# A Helical Minibinder for an Archaeal NADH Dehydrogenase

The target is an NADH dehydrogenase, or possibly one domain of it, from an unclassified Candidatus Bathyarchaeota archaeon.

Target sequence: MEHAESHRVVVDRVFEKYRDQNPIQSALIPVLQGVQAELGYIPEQALDRVSQLLGLPTSHVYGVATFYHQFRLVPRGQHMITVCRGTACHVKGSLEVNELIKNELGITEQSDTSRDGLFTLQQVRCVGACGLAPVIKVDDEFFGKMDPAKVRAILAKYRKGGGAR

Starting binder, 68 residues: DEKFRILVNWAKYLVDFLIKENSEYEVEEYADEFVDRNGKLFGLSKREVRRIKREMRRFIRRRYRELQ

Co-folded model of the target and the binder:
Amino acid sequence: MEHAESHRVVVDRVFEKYRDQNPIQSALIPVLQGVQAELGYIPEQALDRVSQLLGLPTSHVYGVATFYHQFRLVPRGQHMITVCRGTACHVKGSLEVNELIKNELGITEQSDTSRDGLFTLQQVRCVGACGLAPVIKVDDEFFGKMDPAKVRAILAKYRKGGGAR
Amino acid sequence: DEKFRILVNWAKYLVDFLIKENSEYEVEEYADEFVDRNGKLFGLSKREVRRIKREMRRFIRRRYRELQ
């Protein structure tokens, strides 16, 4: 299932949901979203298959896929770090926490994943747990009242435990 | 004509994802940039691009009204 054929099967299955779209090219974004939901990212082979199925030039497909950060073209890191961007978290320094994590992991606007493949950083709106702001989540574990020392300690924890595999 | 409708539909899908995490103003700016970039790729006239932008602003306003 690591073959290009398995990526093609996923694309074709997702595309089938939209084959009645008129014009068919209108299905580009929902097909890309569906592929990402199933694979966690959109491999190059999947982009090529989408181009074939929709009759769109590969350059157009890639241009759309790279326009908005929601689409992933690289695999996710082993651990997902989620920074809350809600109003309460913003007032209490979530932007500073986010920037610190980006600096510690070497994350840029081009890449949301650390070079060692351990961490991917994303931002979401706060779900209303404002008493613990700033809040981050690593995989399924929440960490509140974040500050620079906690950021470094948490990253070190997951580098030792998460990176041992 | 067909390219016009394709781009409008792409932009609508994009907007529906953007509204989950962005303000109305931010979504309008993203949509404008998206329409400009892809309008150029499709060879749409500046008038057609402007028309799409007006349609998208109405769509965005409607979506935010529905969220309140």
């Amino acid at each position: 299932m690591e073959h290009a054929e398995s990526h093609r099967v996923v694309v074709d299955r997702v595309f089938e949901k939209y084959r009645d779209q008129n014009p068919i090219q209108s299905a580009l974004i929902p097909v890309l979203q569906g592929v990402q939901a199933e694979l966690g990212y959109i491999p190059e082979q999947a982009l090529d298959r989408v181009s074939q199925l929709l009759g769109l030039p590969t350059s157009h497909v890639y241009g759309v896929a790279t326009f908005y950060h929601q689409f992933r073209l690289v695999p996710r890191g082993q651990h997902m770090i989620t920074v809350c961007r809600g109003t309460a978290c913003h007032v209490k320094g979530s932007l500073e926490v986010n920037e610190l994590i980006k600096n510690e992991l070497g994350i840029t606007e081009q890449s949301d994943t650390s070079r060692d493949g351990l961490f991917t950083l994303q931002q979401v709106r706060c779900v209303g747990a404002c008493g613990l702001a700033p809040v981050i989540k690593v995989d399924d574990e929440f960490f509140g009242k974040m500050d620079p020392a906690k950021v470094r300690a948490i990253l070190a924890k997951y580098r030792k435990g998460g990176g041992a595999r | 004509d067909e390219k016009f409708r394709i781009l409008v539909n792409w932009a609508k899908y994009l907007v529906d994802f953007l509204i989950k995490e962005n303000s109305e103003y931010e979504v309008e700016e993203y949509a404008d940039e998206f329409v400009d970039r892809n309008g150029k790729l499709f060879g749409l006239s500046k008038r057609e691009v402007r028309r799409i932008k007006r349609e998208m602003r109405r769509f965005i306003r409607r979506r935010y009204r529905e969220l309140q």

The site on the target includes one stretch from Gln21 to Gln33 and another from Leu56 to Phe71, each part helix and part loop. All structures and effects described here are a model's predictions, unverified by experiment.

Each trial makes swaps in the template, the best binder so far. The first template is the starting binder, which the model cannot place on the target with confidence.

## The binder's two interface helices

Trial 1 makes N9Q and L14T, which, from what the model says, likely diminish binding. In helix 1, one swap lengthens an amide and the other replaces leucine with a small polar residue less suited to a helix. Neither design docks convincingly, so contacts offer no explanation.

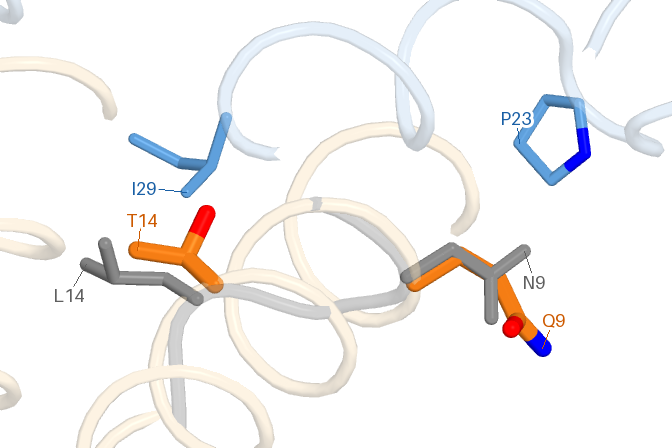
N9Q and L14T near target Pro23 and Ile29, with old side chains in gray, new ones in orange and target residues in blue. Throughout, dashed lines are the polar contacts of just the one model drawn; the text goes by what most predictions agree on, which may be fewer bonds.

In trial 2, L14V and F42V presumably leave the binder inferior to the template in predicted binding. They shrink a hydrophobic side chain in each helix, and the placement remains uncertain.

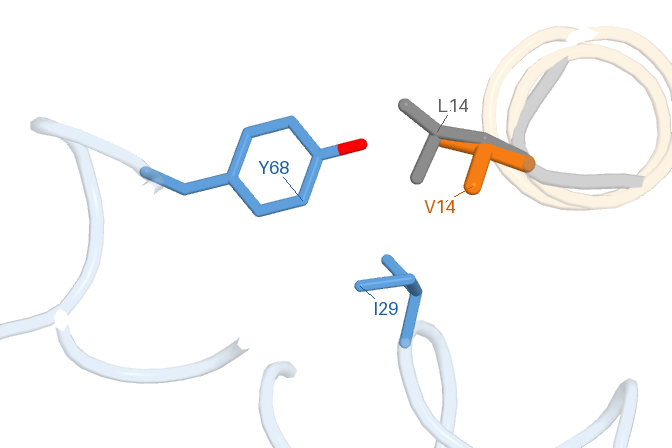
L14V near target Ile29 and Tyr68.

Trial 3 brings L18I and L41F, predicted to be beneficial for binding. A well-defined complex now appears. Ile18 in helix 1 rests on target Tyr68, and Phe41 in helix 2 meets target Pro57 and His60. Both offer nonpolar surface to rings, though their contributions cannot be separated. This variant becomes the template.

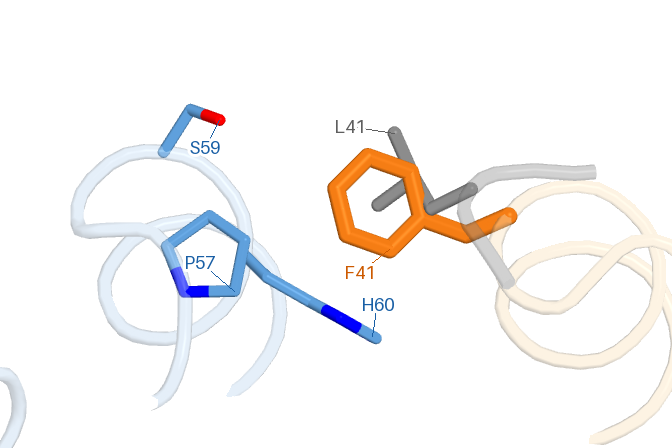
L41F with target Pro57, Ser59 and His60.

With E26S and F41S in trial 4, affinity is expected to fall sharply. Glu26 in helix 2 forms a salt bridge with target Arg125, while Phe41 covers target Pro57 and His60. Serine supplies neither the charge nor the broad surface, and the model loses track of where the binder sits.

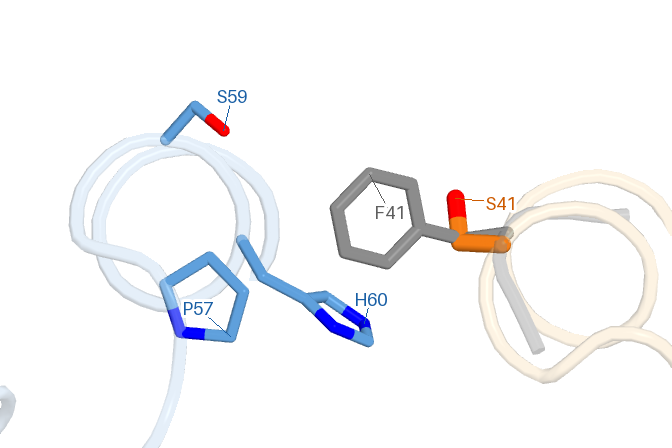
F41S with target Pro57, Ser59 and His60.

## The edges of the interface

The I6H and N22W variant of trial 5 is expected to bind far more weakly than the template. Ile6 in helix 1 lies against target Pro23 and Gln25, and the binder's loop residue Asn22 only grazes target Tyr68 and Arg125. The variant has no reliable placement, perhaps because histidine is too polar for its spot or tryptophan too bulky.

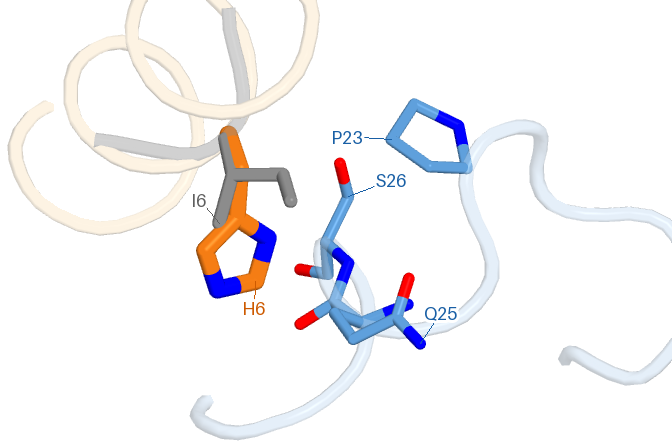
I6H with target Pro23, Gln25 and Ser26.

Trial 6 pairs E21H with E33R, which the model suggests greatly diminish binding. Binder Glu21 in helix 1 hydrogen-bonds to target Gln70, and binder Glu33 in helix 2 leans on target Phe67. Neither contact can be assigned afterward. Losing two acids and gaining a base may be unfavorable near target Arg125.

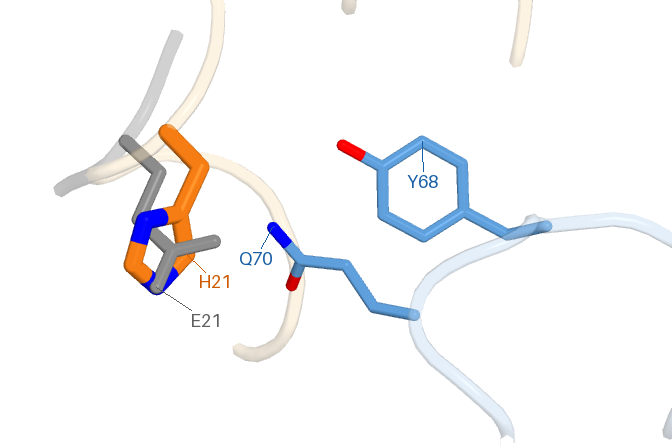
E21H with target Tyr68 and Gln70.

In trial 7, F17L and E26K presumably make the binder far inferior in modelled binding. Phe17 in helix 1 fits among target Gln33, Tyr68, Gln70 and Phe71, where leucine has less reach. Lysine puts a positive charge where Glu26 pairs with target Arg125. Either could explain why the docking becomes uncertain.

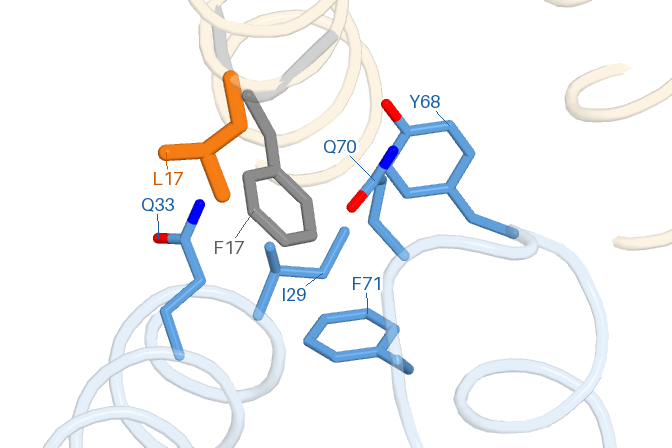
F17L with target Ile29, Gln33, Tyr68, Gln70 and Phe71.

## Around target Ile29 and Phe67

Trial 8 applies Y13W and F34L, predicted to be highly detrimental to binding. Tyr13 in helix 1 covers target Ile29 and Pro30, and Phe34 in helix 2 meets target Val64 and Phe67. Enlarging one ring and removing the other may spoil the fit to this hydrophobic surface, and no clear arrangement survives.

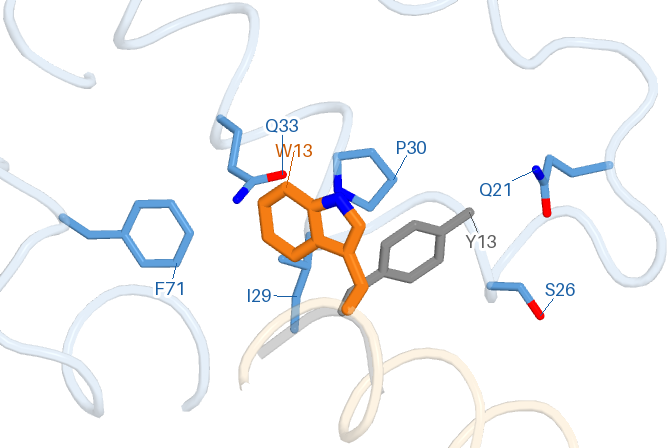
Y13W with target Gln21, Ser26, Ile29, Pro30, Gln33 and Phe71.

With Y13H and L14F in trial 9, affinity is expected to decrease. Histidine offers target Ile29 and Pro30 a smaller, more polar ring, while phenylalanine adds bulk where Leu14 touches target Phe67 and Tyr68. The complex is too uncertain to show which matters.

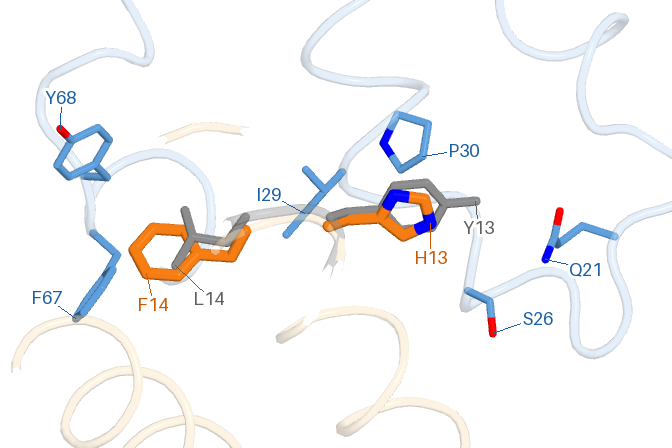
Y13H and L14F with target Gln21, Ser26, Ile29, Pro30, Phe67 and Tyr68.

The R5Y and E33Y variant of trial 10 is predicted to show much weaker binding than the template. Arg5 in helix 1 just brushes target Asn22 and Pro23, and Glu33 adjoins target Phe67. Tyrosines might seem to suit the neighboring rings, yet the binder no longer settles in place. The contacts do not reveal why.

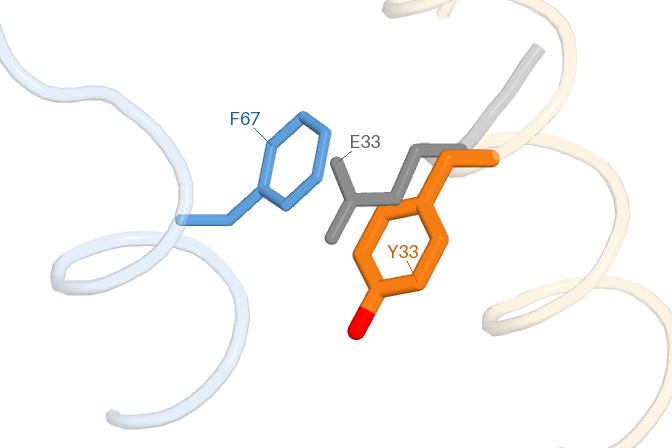
E33Y beside target Phe67.

Trial 11 combines R5I and Y13W, which according to the model likely diminish binding. Isoleucine replaces the lightly engaged Arg5, and tryptophan again replaces the tyrosine over target Ile29 and Pro30. The docking is uncertain with both Trp13 variants, which casts suspicion on the larger ring without isolating it.

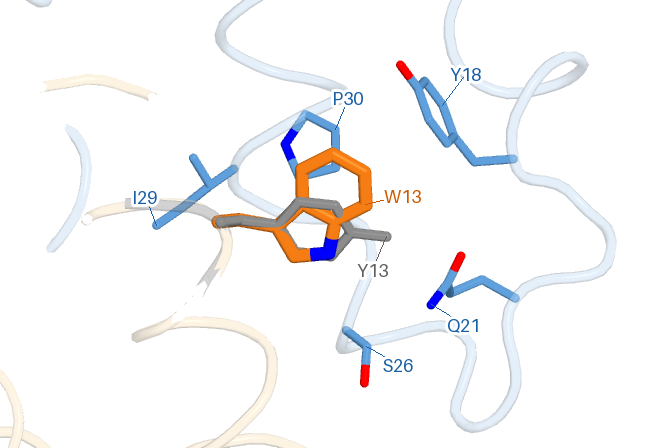
Y13W with target Tyr18, Gln21, Ser26, Ile29 and Pro30.

## Along the face of helix 1

In trial 12, I6V and E26D leave predicted binding far below the template's. Each keeps its chemistry but loses one carbon, and the complex becomes ill-defined. Valine may fall short of target Pro23 and Gln25, or aspartate of target Arg125. Both also favor helices less than the residues they replace.

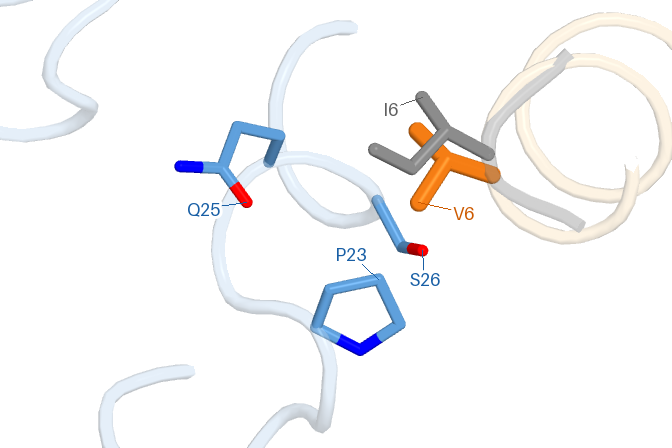
I6V with target Pro23, Gln25 and Ser26.

Trial 13 introduces W10T and L14I, predicted to be severely detrimental to binding. Trp10 hydrogen-bonds to the backbone of target Gln25 and nestles among target Ser26, Leu28, Leu56, His60 and Val64. Threonine cannot fill that space, a plausible reason the model no longer places the binder. Isoleucine's branching may also disturb the fit against target Phe67 and Tyr68.

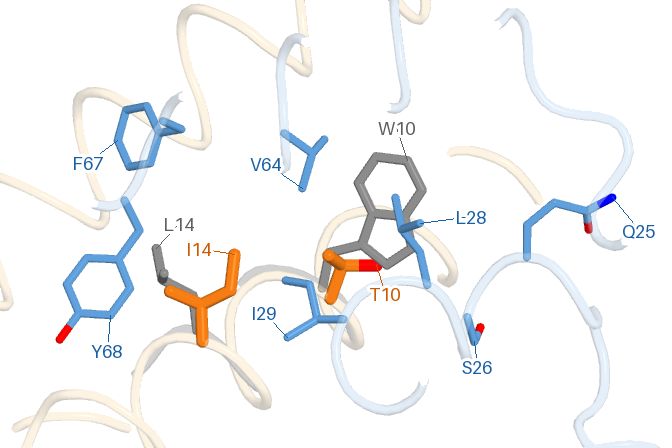
W10T and L14I with target Gln25, Ser26, Leu28, Ile29, Val64, Phe67 and Tyr68.

With L14F and F17M in trial 14, affinity is expected to rise substantially. Phe14 keeps leucine's partners, target Phe67 and Tyr68, now meeting them ring to ring. Met17 retains target Gln33, Gln70 and Phe71 but gives up Tyr68, and the hydrogen bond from binder Glu21 to target Gln70 disappears.

Flexible methionine may make room for the new ring one helical turn away. Since L14F also appears in trial 9, that setback may reflect His13, or Phe14 may need Met17 beside it. Both swaps enter the template.

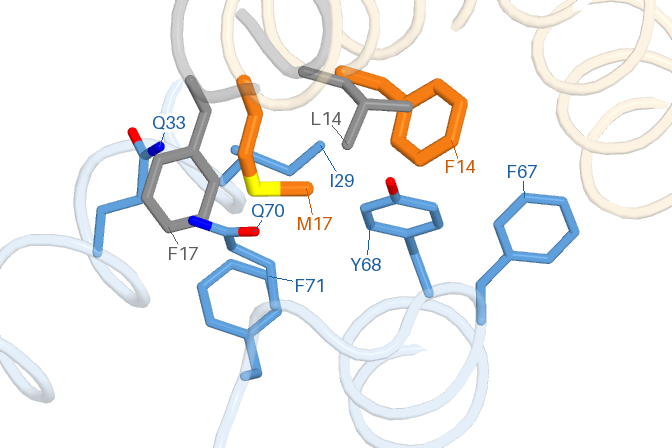
L14F and F17M with target Ile29, Gln33, Phe67, Tyr68, Gln70 and Phe71.

## Near target His60 and the flanking polar residues

The R37K and F41L variant of trial 15 is expected to bind on par with the template. In helix 2, Lys37 lies against target Phe67 as arginine does, and Leu41 keeps the contact with target His60. Position 41 therefore seems not to need a ring, hinting that Ile18 matters in trial 3. The template is unchanged.

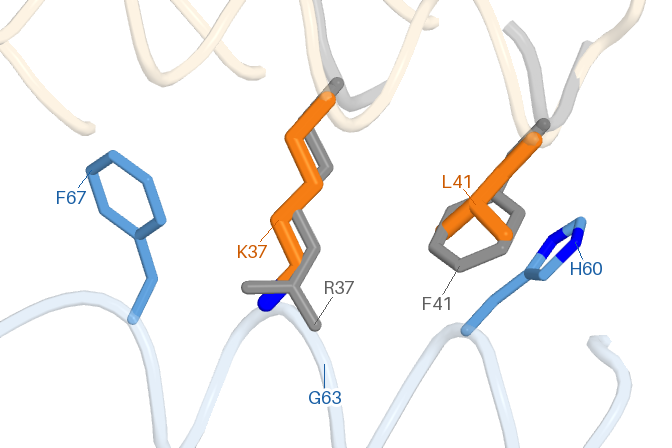
R37K and F41L with target His60, Gly63 and Phe67.

Trial 16 makes E21K and E33K, which the model indicates greatly diminish binding. Binder Glu21 now skims target Arg125, while Glu33 still meets target Phe67. Reversing both charges leaves no dependable placement. As in trial 6, a more positive binder may be repelled by the nearby arginine.

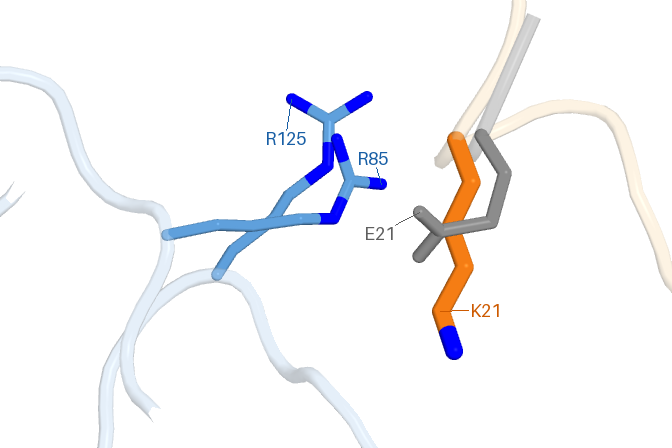
E21K with target Arg85 and Arg125.

In trial 17, Y13F and N38D presumably make the binder much inferior in computed binding. Tyr13 in this template hydrogen-bonds to target Gln21, which phenylalanine cannot do without a hydroxyl. Asn38 in helix 2 hydrogen-bonds to target His60, and aspartate brings a charge that may be costly to bury. The docking again becomes uncertain.

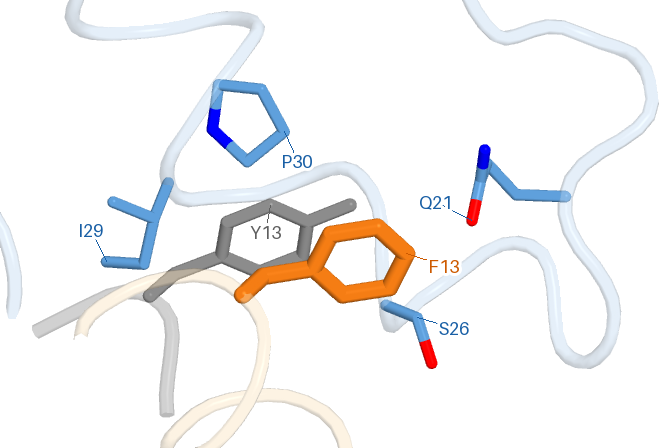
Y13F with target Gln21, Ser26, Ile29 and Pro30.

Trial 18 applies E2M and I18M, predicted to be strongly detrimental to binding. The complex holds together, with Met2 still on target Pro23 and Met18 on target Tyr68. Binder Trp10 gains contact with target Ile29, and Phe14 with target Ile29 and Val64. However, Tyr13 loses its hydrogen bond to target Gln21, Met17 leaves target Gln70, and Tyr30 leaves target Tyr68. The binder appears to shift, and the new packing may not repay those losses.

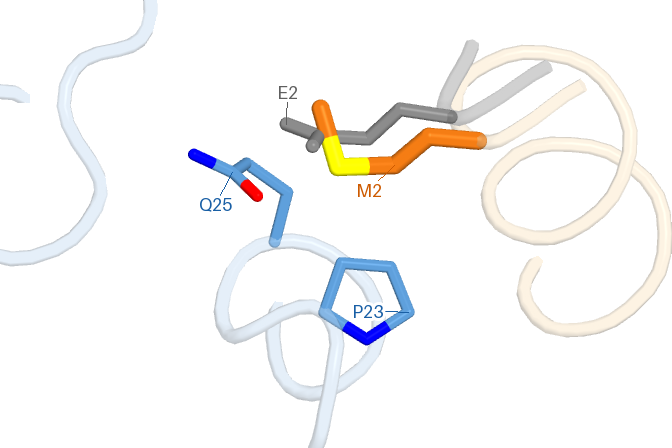
E2M with target Pro23 and Gln25.

With N38F and F41Y in trial 19, affinity is expected to increase. Position 38 trades its hydrogen bond to target His60 for packing against target Gly63, Val64 and Phe67, where glycine's lack of a side chain plausibly leaves room for a ring. Tyr41 stays on target His60. Binder Phe34 gains contact with target Ile29, while Phe42 loses target His60. Broader hydrophobic coverage may explain the gain, and both swaps are kept.

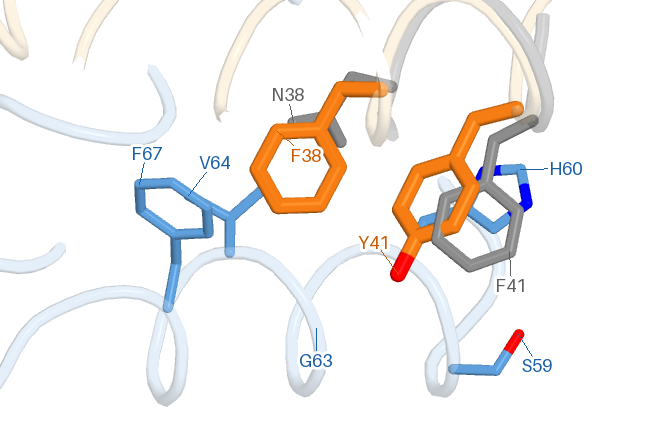
N38F and F41Y with target Ser59, His60, Gly63, Val64 and Phe67.

## The resulting complex

The best design comes from trial 19 and differs from the start by L14F, F17M, L18I, N38F and L41Y. It docks with confidence and is predicted to bind far better than the starting binder.

Final binder: DEKFRILVNWAKYFVDMIIKENSEYEVEEYADEFVDRFGKYFGLSKREVRRIKREMRRFIRRRYRELQ

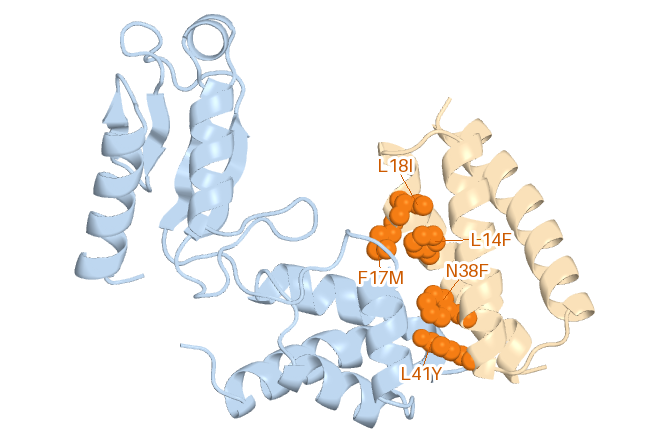
The whole final complex, with the target pale blue, the binder pale orange and side chains that differ from the start as orange spheres.

## What the target wants

The predictions favor a broad hydrophobic face built from two helices, although paired swaps leave each position's preference an inference. On helix 1, that means Trp10 to fill the space by target Leu28, Leu56 and Val64 and hydrogen-bond to the Gln25 backbone, and Tyr13 to cover target Ile29 and Pro30 while reaching Gln21. Aromatic Phe14 and flexible Met17 together serve the target's stretch from Phe67 to Phe71. Isoleucine suits position 6, by target Pro23, and position 18, by target Tyr68.

On helix 2, the model favors phenylalanines at 34 and 38 around target Phe67. Position 41, beside target His60, accepts leucine or an aromatic ring, and position 37 appears to take either arginine or lysine.

The predictions also favor keeping the binder's glutamates at 21, 26 and 33, even though the salt bridge from Glu26 is absent in the final complex. They argue against positive charges at those positions, replacing Tyr13, and small polar residues at 10, 14 or 41.